Target, pyrimidine dimer DNA glycosylase: MRLWHEELLTRLPRQQLLGQHRECCALRGNGWGRKHATVNYVFSHSPYKLYLYHMKVMKEMKRRGYRNNPLWEDPYYRGNSCPAHDDESLGDKNEDEGYPEHDLRYLQECLENLHQKGIII

Starting nanobody, with each chain numbered sequentially: EVQLVESGGGVVQPGGSLRLSCAASGFLFDDNMSYWYRQAAGIERELIASISSDDDLYYVDSVKGRFTISRDNSENTMYLQMNSLRAEDTGLYYCATLLKIGGGPAKVWGQGTLVTVSS

This is the structural model for those sequences.
Amino acid sequence: MRLWHEELLTRLPRQQLLGQHRECCALRGNGWGRKHATVNYVFSHSPYKLYLYHMKVMKEMKRRGYRNNPLWEDPYYRGNSCPAHDDESLGDKNEDEGYPEHDLRYLQECLENLHQKGIII
Amino acid sequence: EVQLVESGGGVVQPGGSLRLSCAASGFLFDDNMSYWYRQAAGIERELIASISSDDDLYYVDSVKGRFTISRDNSENTMYLQMNSLRAEDTGLYYCATLLKIGGGPAKVWGQGTLVTVSS
């Protein structure tokens, strides 16, 4: 499980893009705060920042003609099995867009990981 | 100022129908994700239907096939057509919309309209 570097989202193959959507859904819901080496930094930022990242994923899905449950466009929504956020739990809505962890080194790490899977983009 | 006002609630017998309206002022519905919620006594407010900016619809299973959400942008009004009403549909019905106001998203709520389904 990982968030691909935000610059890669428009370049991902179909499987990786749809997988990213499912991983964002899981993290926004009951997966929030569950330790995993590649996504622990996500939990040091607001759930709203994760929502903004997920919106980038869903924007690319729409551009390719893929459909999803429109409720995921609501920043408060956490899936049918998880109580929705309120303004407090959603966190700082004035937070800068983008993860500072998505830097050049992380971009290179993501490209290497994709290459190991036979994906060259 | 932005405001939502619900209307159309009332008393109806089981199997009956009602149409709720949600009139917006201070903004236009066309680009805003909008919702109907309901609240039975002693229970938290629950989402029952939504309509996205692209007119994609969502319904919870308990109302699917009986309720229809729609929007008339020329009247700046959202509707909930409720058919085949049941006693468990009794509650306070709220409309809501997701707006970007200044620094980020906010959900704007109406004050609610009461629906009572009883014999």

All structures and binding effects described here are computed rather than measured.

## Round 1: S52N

The binder's Ser52, in CDR2, only grazes the target's Pro70. True or false: compared with the starting design, S52N changes predicted binding very little.

False; predicted binding improves greatly. Asn52 rests against Pro70 and hydrogen-bonds to target Glu73. Nearby, binder Met33 gains contact with Pro70, while binder Asp56 now lies close to the similarly charged Glu73. The gain probably comes from an amide that reaches farther than the serine hydroxyl. This variant becomes the reference, the best design so far, on which further replacements are made.

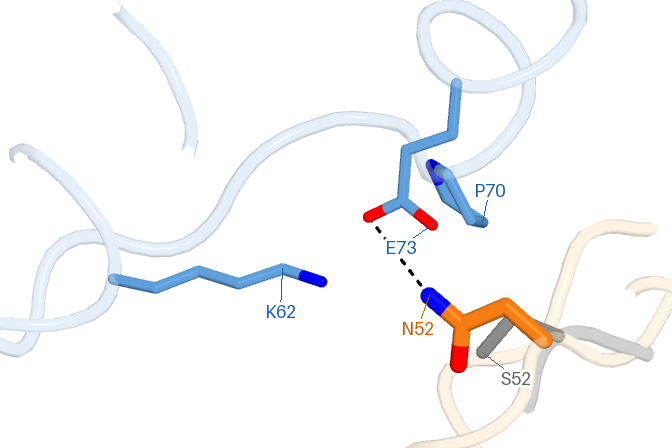
S52N with target Lys62, Pro70 and Glu73; the old side chain is gray, the new one orange and the target's residues blue. Here and below, any dashes link polar atoms that lie close in one sampled model; the text goes by what most predictions agree on, which may be fewer bonds.

## Round 2: G104I

Gly104, in the binder's CDR3, brushes target Lys93 and Asn94. Should G104I be considered a gain-of-binding variant?

No, the predicted effect is neutral. Ile104 lies against both residues, but a hydrophobic side chain may earn little from polar partners in a loop. The reference keeps Gly104.

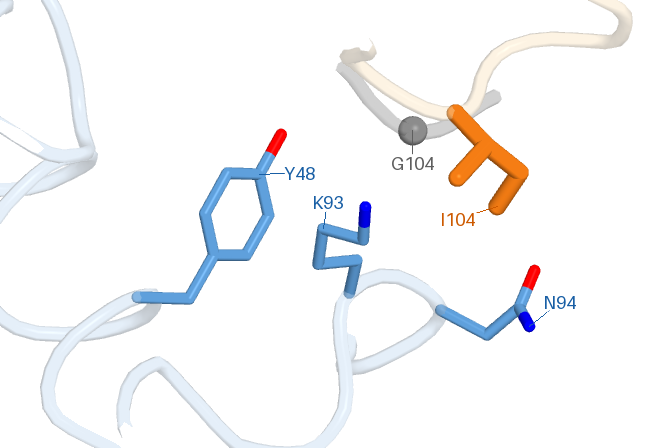
G104I with target Tyr48, Lys93 and Asn94.

## Round 3: N32H

The binder's Asn32, in CDR1, makes no lasting contact with the target. If we introduce N32H, should we expect the binder to improve?

No, expect no meaningful change. His32 finds no steady partner either, which likely explains the indifference. Asn32 stays.

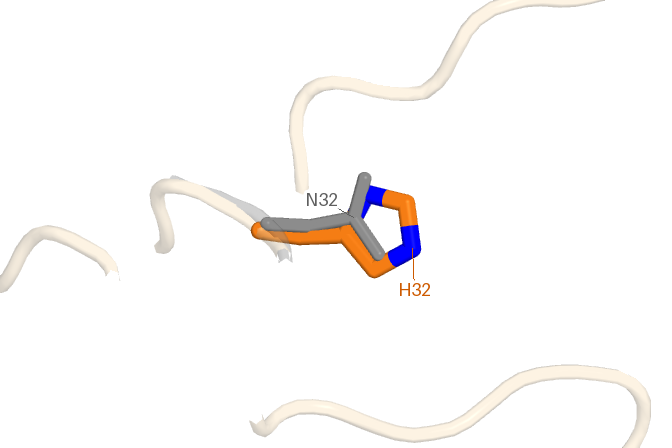
N32H, with no target residue near enough to draw.

## Round 4: G104Q

Binder Gly104 still has only a light touch on target Lys93 and Asn94. True or false: G104Q leaves predicted binding close to that of the reference.

True. Gln104 leans on Lys93 and hydrogen-bonds to its backbone, but binder Pro105 loses its own backbone hydrogen bond to that residue. One bond may simply be traded for another. The replacement is not kept.

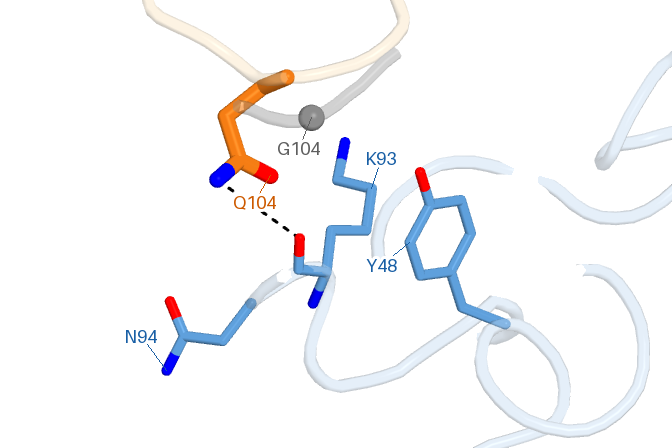
G104Q with target Tyr48, Lys93 and Asn94.

## Round 5: Y58F

Tyr58, in the binder's CDR2, sits against target Leu71. Does Y58F, which removes its hydroxyl, count as a gain-of-binding variant?

No, computed binding is about the same. Phe58 keeps the Leu71 contact and also meets target Pro70, suggesting that the aromatic ring does most of the work here. The reference retains Tyr58.

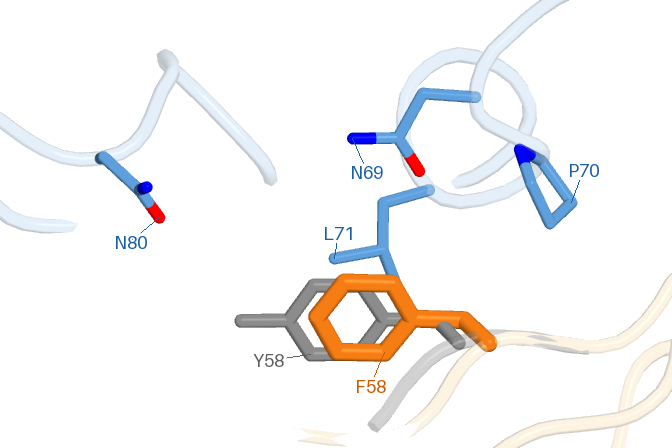
Y58F with target Asn69, Pro70, Leu71 and Asn80.

## Round 6: M33L

In the reference, Met33 of CDR1 touches target Pro70, Leu71 and Glu73. If we introduce M33L, should we expect a better binder?

Yes, improvement is expected. Leu33 contacts target Pro70, Glu73 and Asp74, while binder Tyr35 now settles against Leu71. Leucine is branched and less flexible than methionine, so it may fit this helical stretch with less loss of freedom. M33L joins S52N in the new reference.

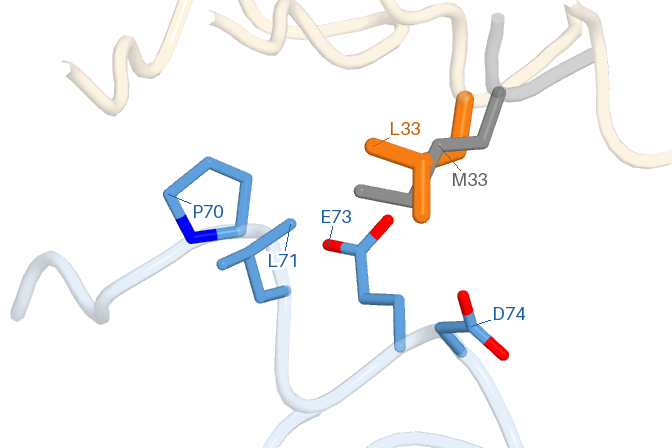
M33L with target Pro70, Leu71, Glu73 and Asp74.

## Round 7: S50D

The binder's Ser50, in CDR2, scarcely reaches target Leu71. True or false: relative to the reference, S50D makes little difference to modelled binding.

False; modelled binding deteriorates sharply. Asp50 presses against Leu71, binder Tyr35 loses its contact with that leucine, and binder Tyr58 picks up target Asn69. The likely cost is a carboxylate partly stripped of water beside a hydrophobic side chain that cannot compensate for it. Ser50 stays.

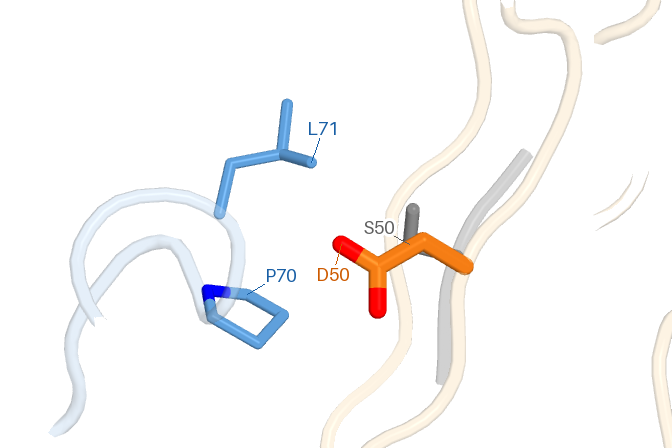
S50D with target Pro70 and Leu71.

## Round 8: L98H

Leu98, in the binder's CDR3, rests on target Pro75. Should L98H be considered a gain-of-binding variant?

No, it is predicted to lose a great deal of binding. His98 touches both Pro75 and target Tyr76, but the backbone hydrogen bond between binder Pro105 and target Lys93 disappears. A flat, polar ring may suit this nonpolar spot poorly and disturb the rest of CDR3. The reference keeps Leu98.

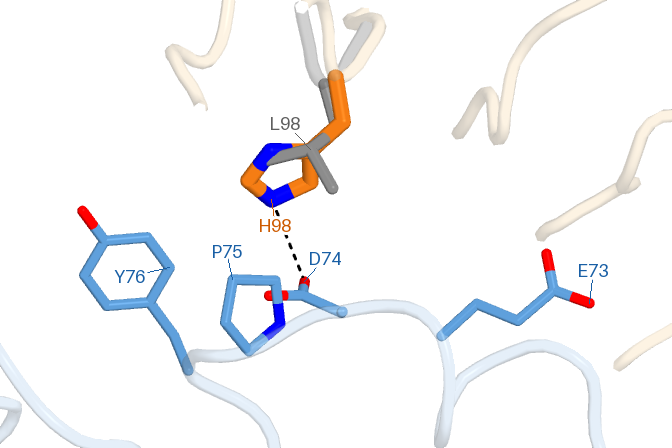
L98H with target Glu73, Asp74, Pro75 and Tyr76.

## Round 9: D56E

The binder's Asp56, in CDR2, forms a salt bridge with target Arg67, touches Pro70 and lies near the negative charge of Glu73. If we introduce D56E, should we expect improvement?

No, expect much the same binding. Glu56 lacks the salt bridge but lies along target Arg67, Asn68 and Pro70 and hydrogen-bonds to the Asn68 backbone, still close to Glu73. The gains and the loss plausibly cancel. Asp56 is retained.

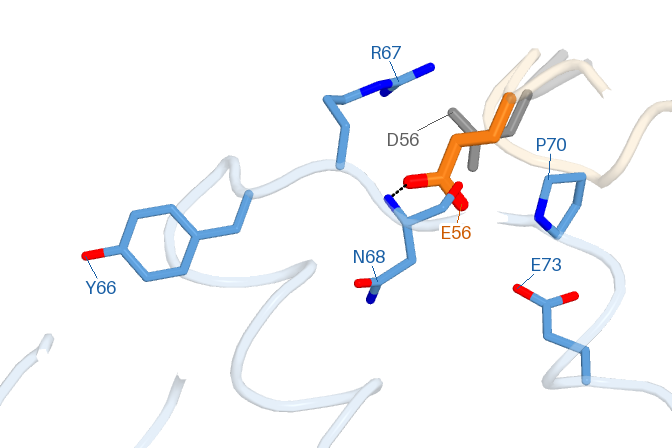
D56E with target Tyr66, Arg67, Asn68, Pro70 and Glu73.

## Round 10: D55G

Asp55, in the binder's CDR2, has no stable partner on the target. True or false: compared with the reference, D55G barely alters predicted binding.

True. Gly55 has no stable partner either. Binder Tyr58 gains contact with target Asn80, and binder Asp56 is no longer close to target Glu73, but these shifts apparently add up to little. The reference is unchanged.

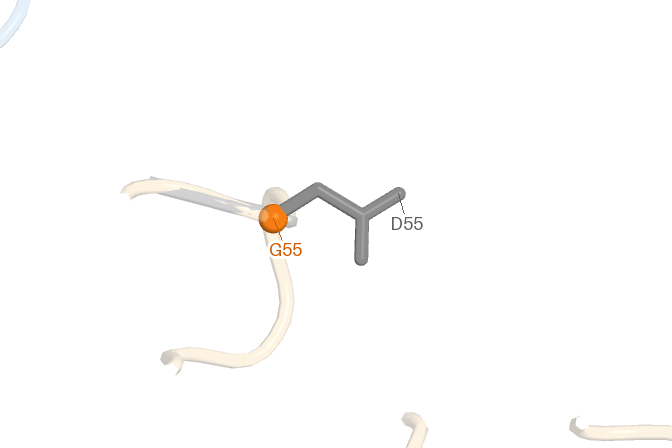
D55G, with no target residue close enough to show.

## Round 11: D56R

Binder Asp56 pairs with target Arg67 and sits against Pro70, near Glu73. Is the charge reversal D56R a gain-of-binding variant?

No, it loses binding in the prediction. Arg56 touches Arg67 and Pro70, but the salt bridge gives way to two neighboring positive charges. Since glutamate is tolerated here even without that bridge, repulsion from Arg67 is the likelier cause. Asp56 stays.

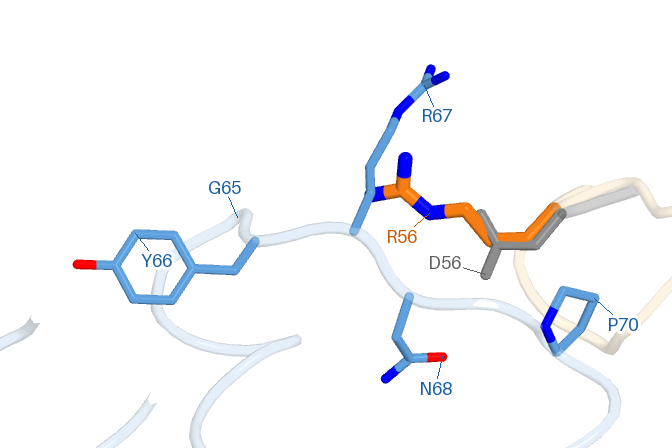
D56R with target Gly65, Tyr66, Arg67, Asn68 and Pro70.

## Round 12: N52Y

Binder Asn52 fits against target Pro70 and Glu73 and hydrogen-bonds to the latter. If we introduce N52Y, should we expect the binder to improve?

No, expect a steep decline. The modelling yields no reliable bound arrangement, so there are no new contacts to explain the result. One possibility is that tyrosine is too bulky for the space. The reference keeps Asn52.

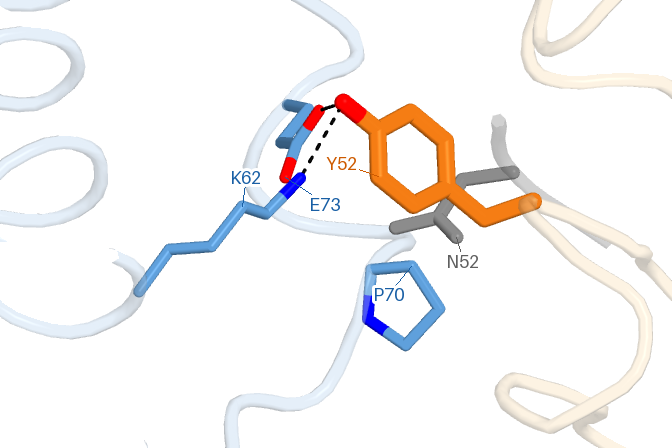
N52Y with target Lys62, Pro70 and Glu73.

## Round 13: D30E

The binder's Asp30, in CDR1, does not consistently touch the target. True or false: D30E leaves computed binding about where the reference has it.

True. Glu30 keeps the charge and, though longer, also makes no persistent contact, so the interface probably feels little difference. The replacement is not carried forward.

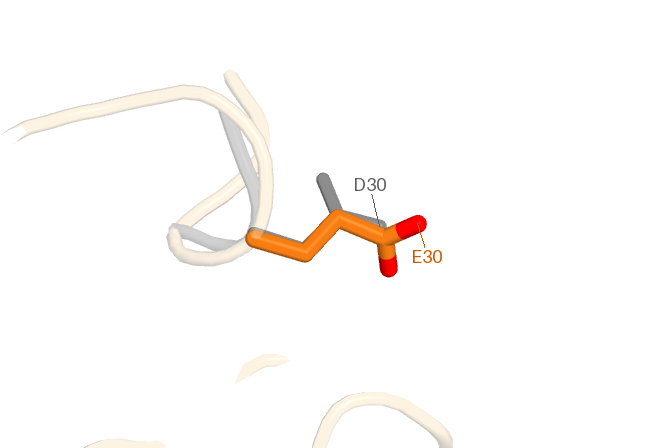
D30E, with no target residue within drawing range.

## Round 14: N52K

The neutral amide of binder Asn52 hydrogen-bonds to target Glu73, alongside Pro70. Should N52K be considered a gain-of-binding variant?

No, predicted binding falls a long way. Lys52 does form a salt bridge with Glu73, but it also approaches the positive target Lys62. Binder Asp54 loses its salt bridge and packing with Lys62, and binder Leu33 loses contact with Glu73. The new ion pair seems to cost more in its surroundings than it returns. Asn52 stays.

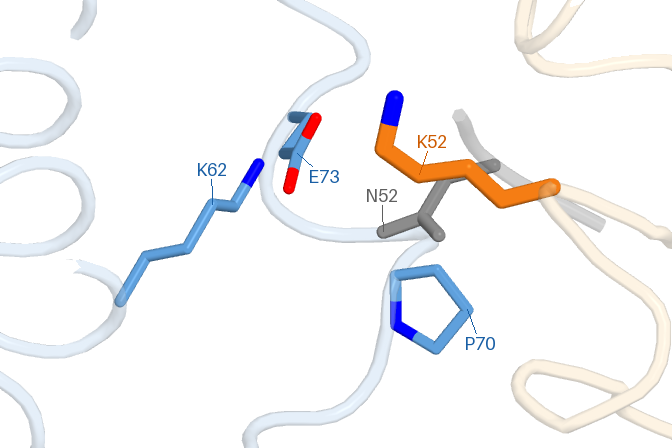
N52K with target Lys62, Pro70 and Glu73.

## Round 15: D55E

Binder Asp55 makes no sustained contact with the target. If we lengthen it with D55E, should we expect tighter binding?

No, expect no meaningful change. Glu55 also fails to engage the target. Together with the glycine result, this suggests that the side chain here matters little. The reference retains Asp55.

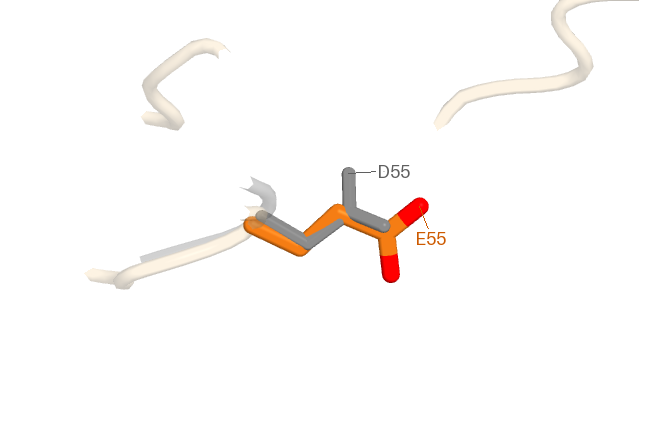
D55E, with no target residue near enough to appear.

## Round 16: Y35N

Tyr35, in the binder's CDR1, lies against target Leu71 and hydrogen-bonds to target Asp74. True or false: compared with the reference, Y35N changes predicted binding very little.

False; predicted binding deteriorates greatly. Asn35 only skims Leu71, and the bond to Asp74 is gone. Asparagine can form hydrogen bonds, but it appears too short to do either of the tyrosine's jobs. Tyr35 is kept.

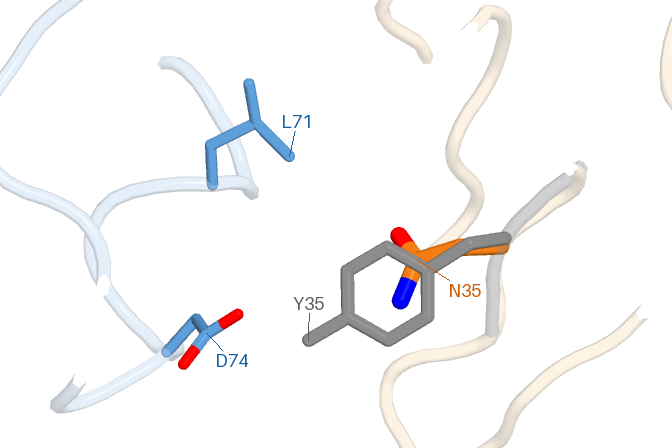
Y35N with target Leu71 and Asp74.

## What this target wants from a binder

The highest-ranked design in the series carries S52N and M33L, and is predicted to bind far better than the starting nanobody, with a confidently modelled interface.

Its sequence: EVQLVESGGGVVQPGGSLRLSCAASGFLFDDNLSYWYRQAAGIERELIASINSDDDLYYVDSVKGRFTISRDNSENTMYLQMNSLRAEDTGLYYCATLLKIGGGPAKVWGQGTLVTVSS

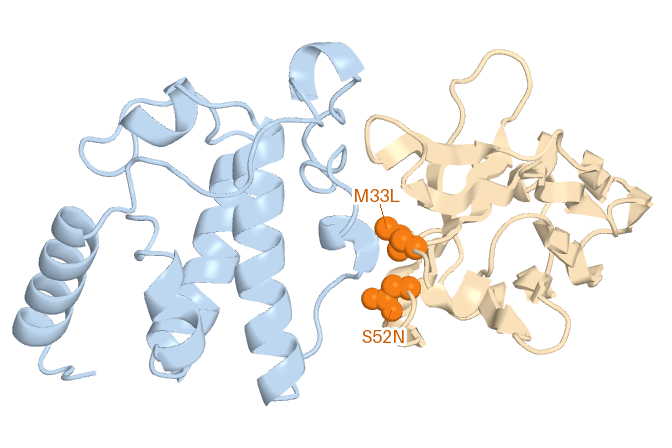
The whole final complex, with the target pale blue, the binder pale orange and the side chains from M33L and S52N as orange spheres.

The predictions favor a binder that covers the target's stretch from Pro70 to Pro75 with nonpolar surface while offering polar partners to its acidic residues. At binder position 52 they favor a compact, neutral hydrogen-bond donor, with asparagine meeting target Pro70 and Glu73. At position 33 they prefer leucine to methionine. Binder Tyr35 supplies both a ring for target Leu71 and a hydroxyl for target Asp74, and the aliphatic binder Leu98 suits target Pro75. At binder position 58, tyrosine and phenylalanine serve about equally.

Around this center, the predictions favor complementary charge, including an acidic side chain at binder position 56 near target Arg67. The model also pairs binder Asp54 with target Lys62 and binder Lys107 with target Asp74. The binder's framework Leu47 rests on target Leu71, and binder Pro105 nestles against target Tyr48, Pro75 and Lys93, with backbone hydrogen bonds to Tyr76 and Lys93. These last four binder positions are not varied, so their importance is inferred from contacts alone.

The predictions disfavor aspartate at binder position 50, tyrosine or lysine at 52, arginine at 56, histidine at 98 and the short asparagine at 35. The replacements tried at 30, 32, 55 and 104 make little difference. An added contact seems to help only when its chemistry matches the target surface and the neighboring interactions hold up.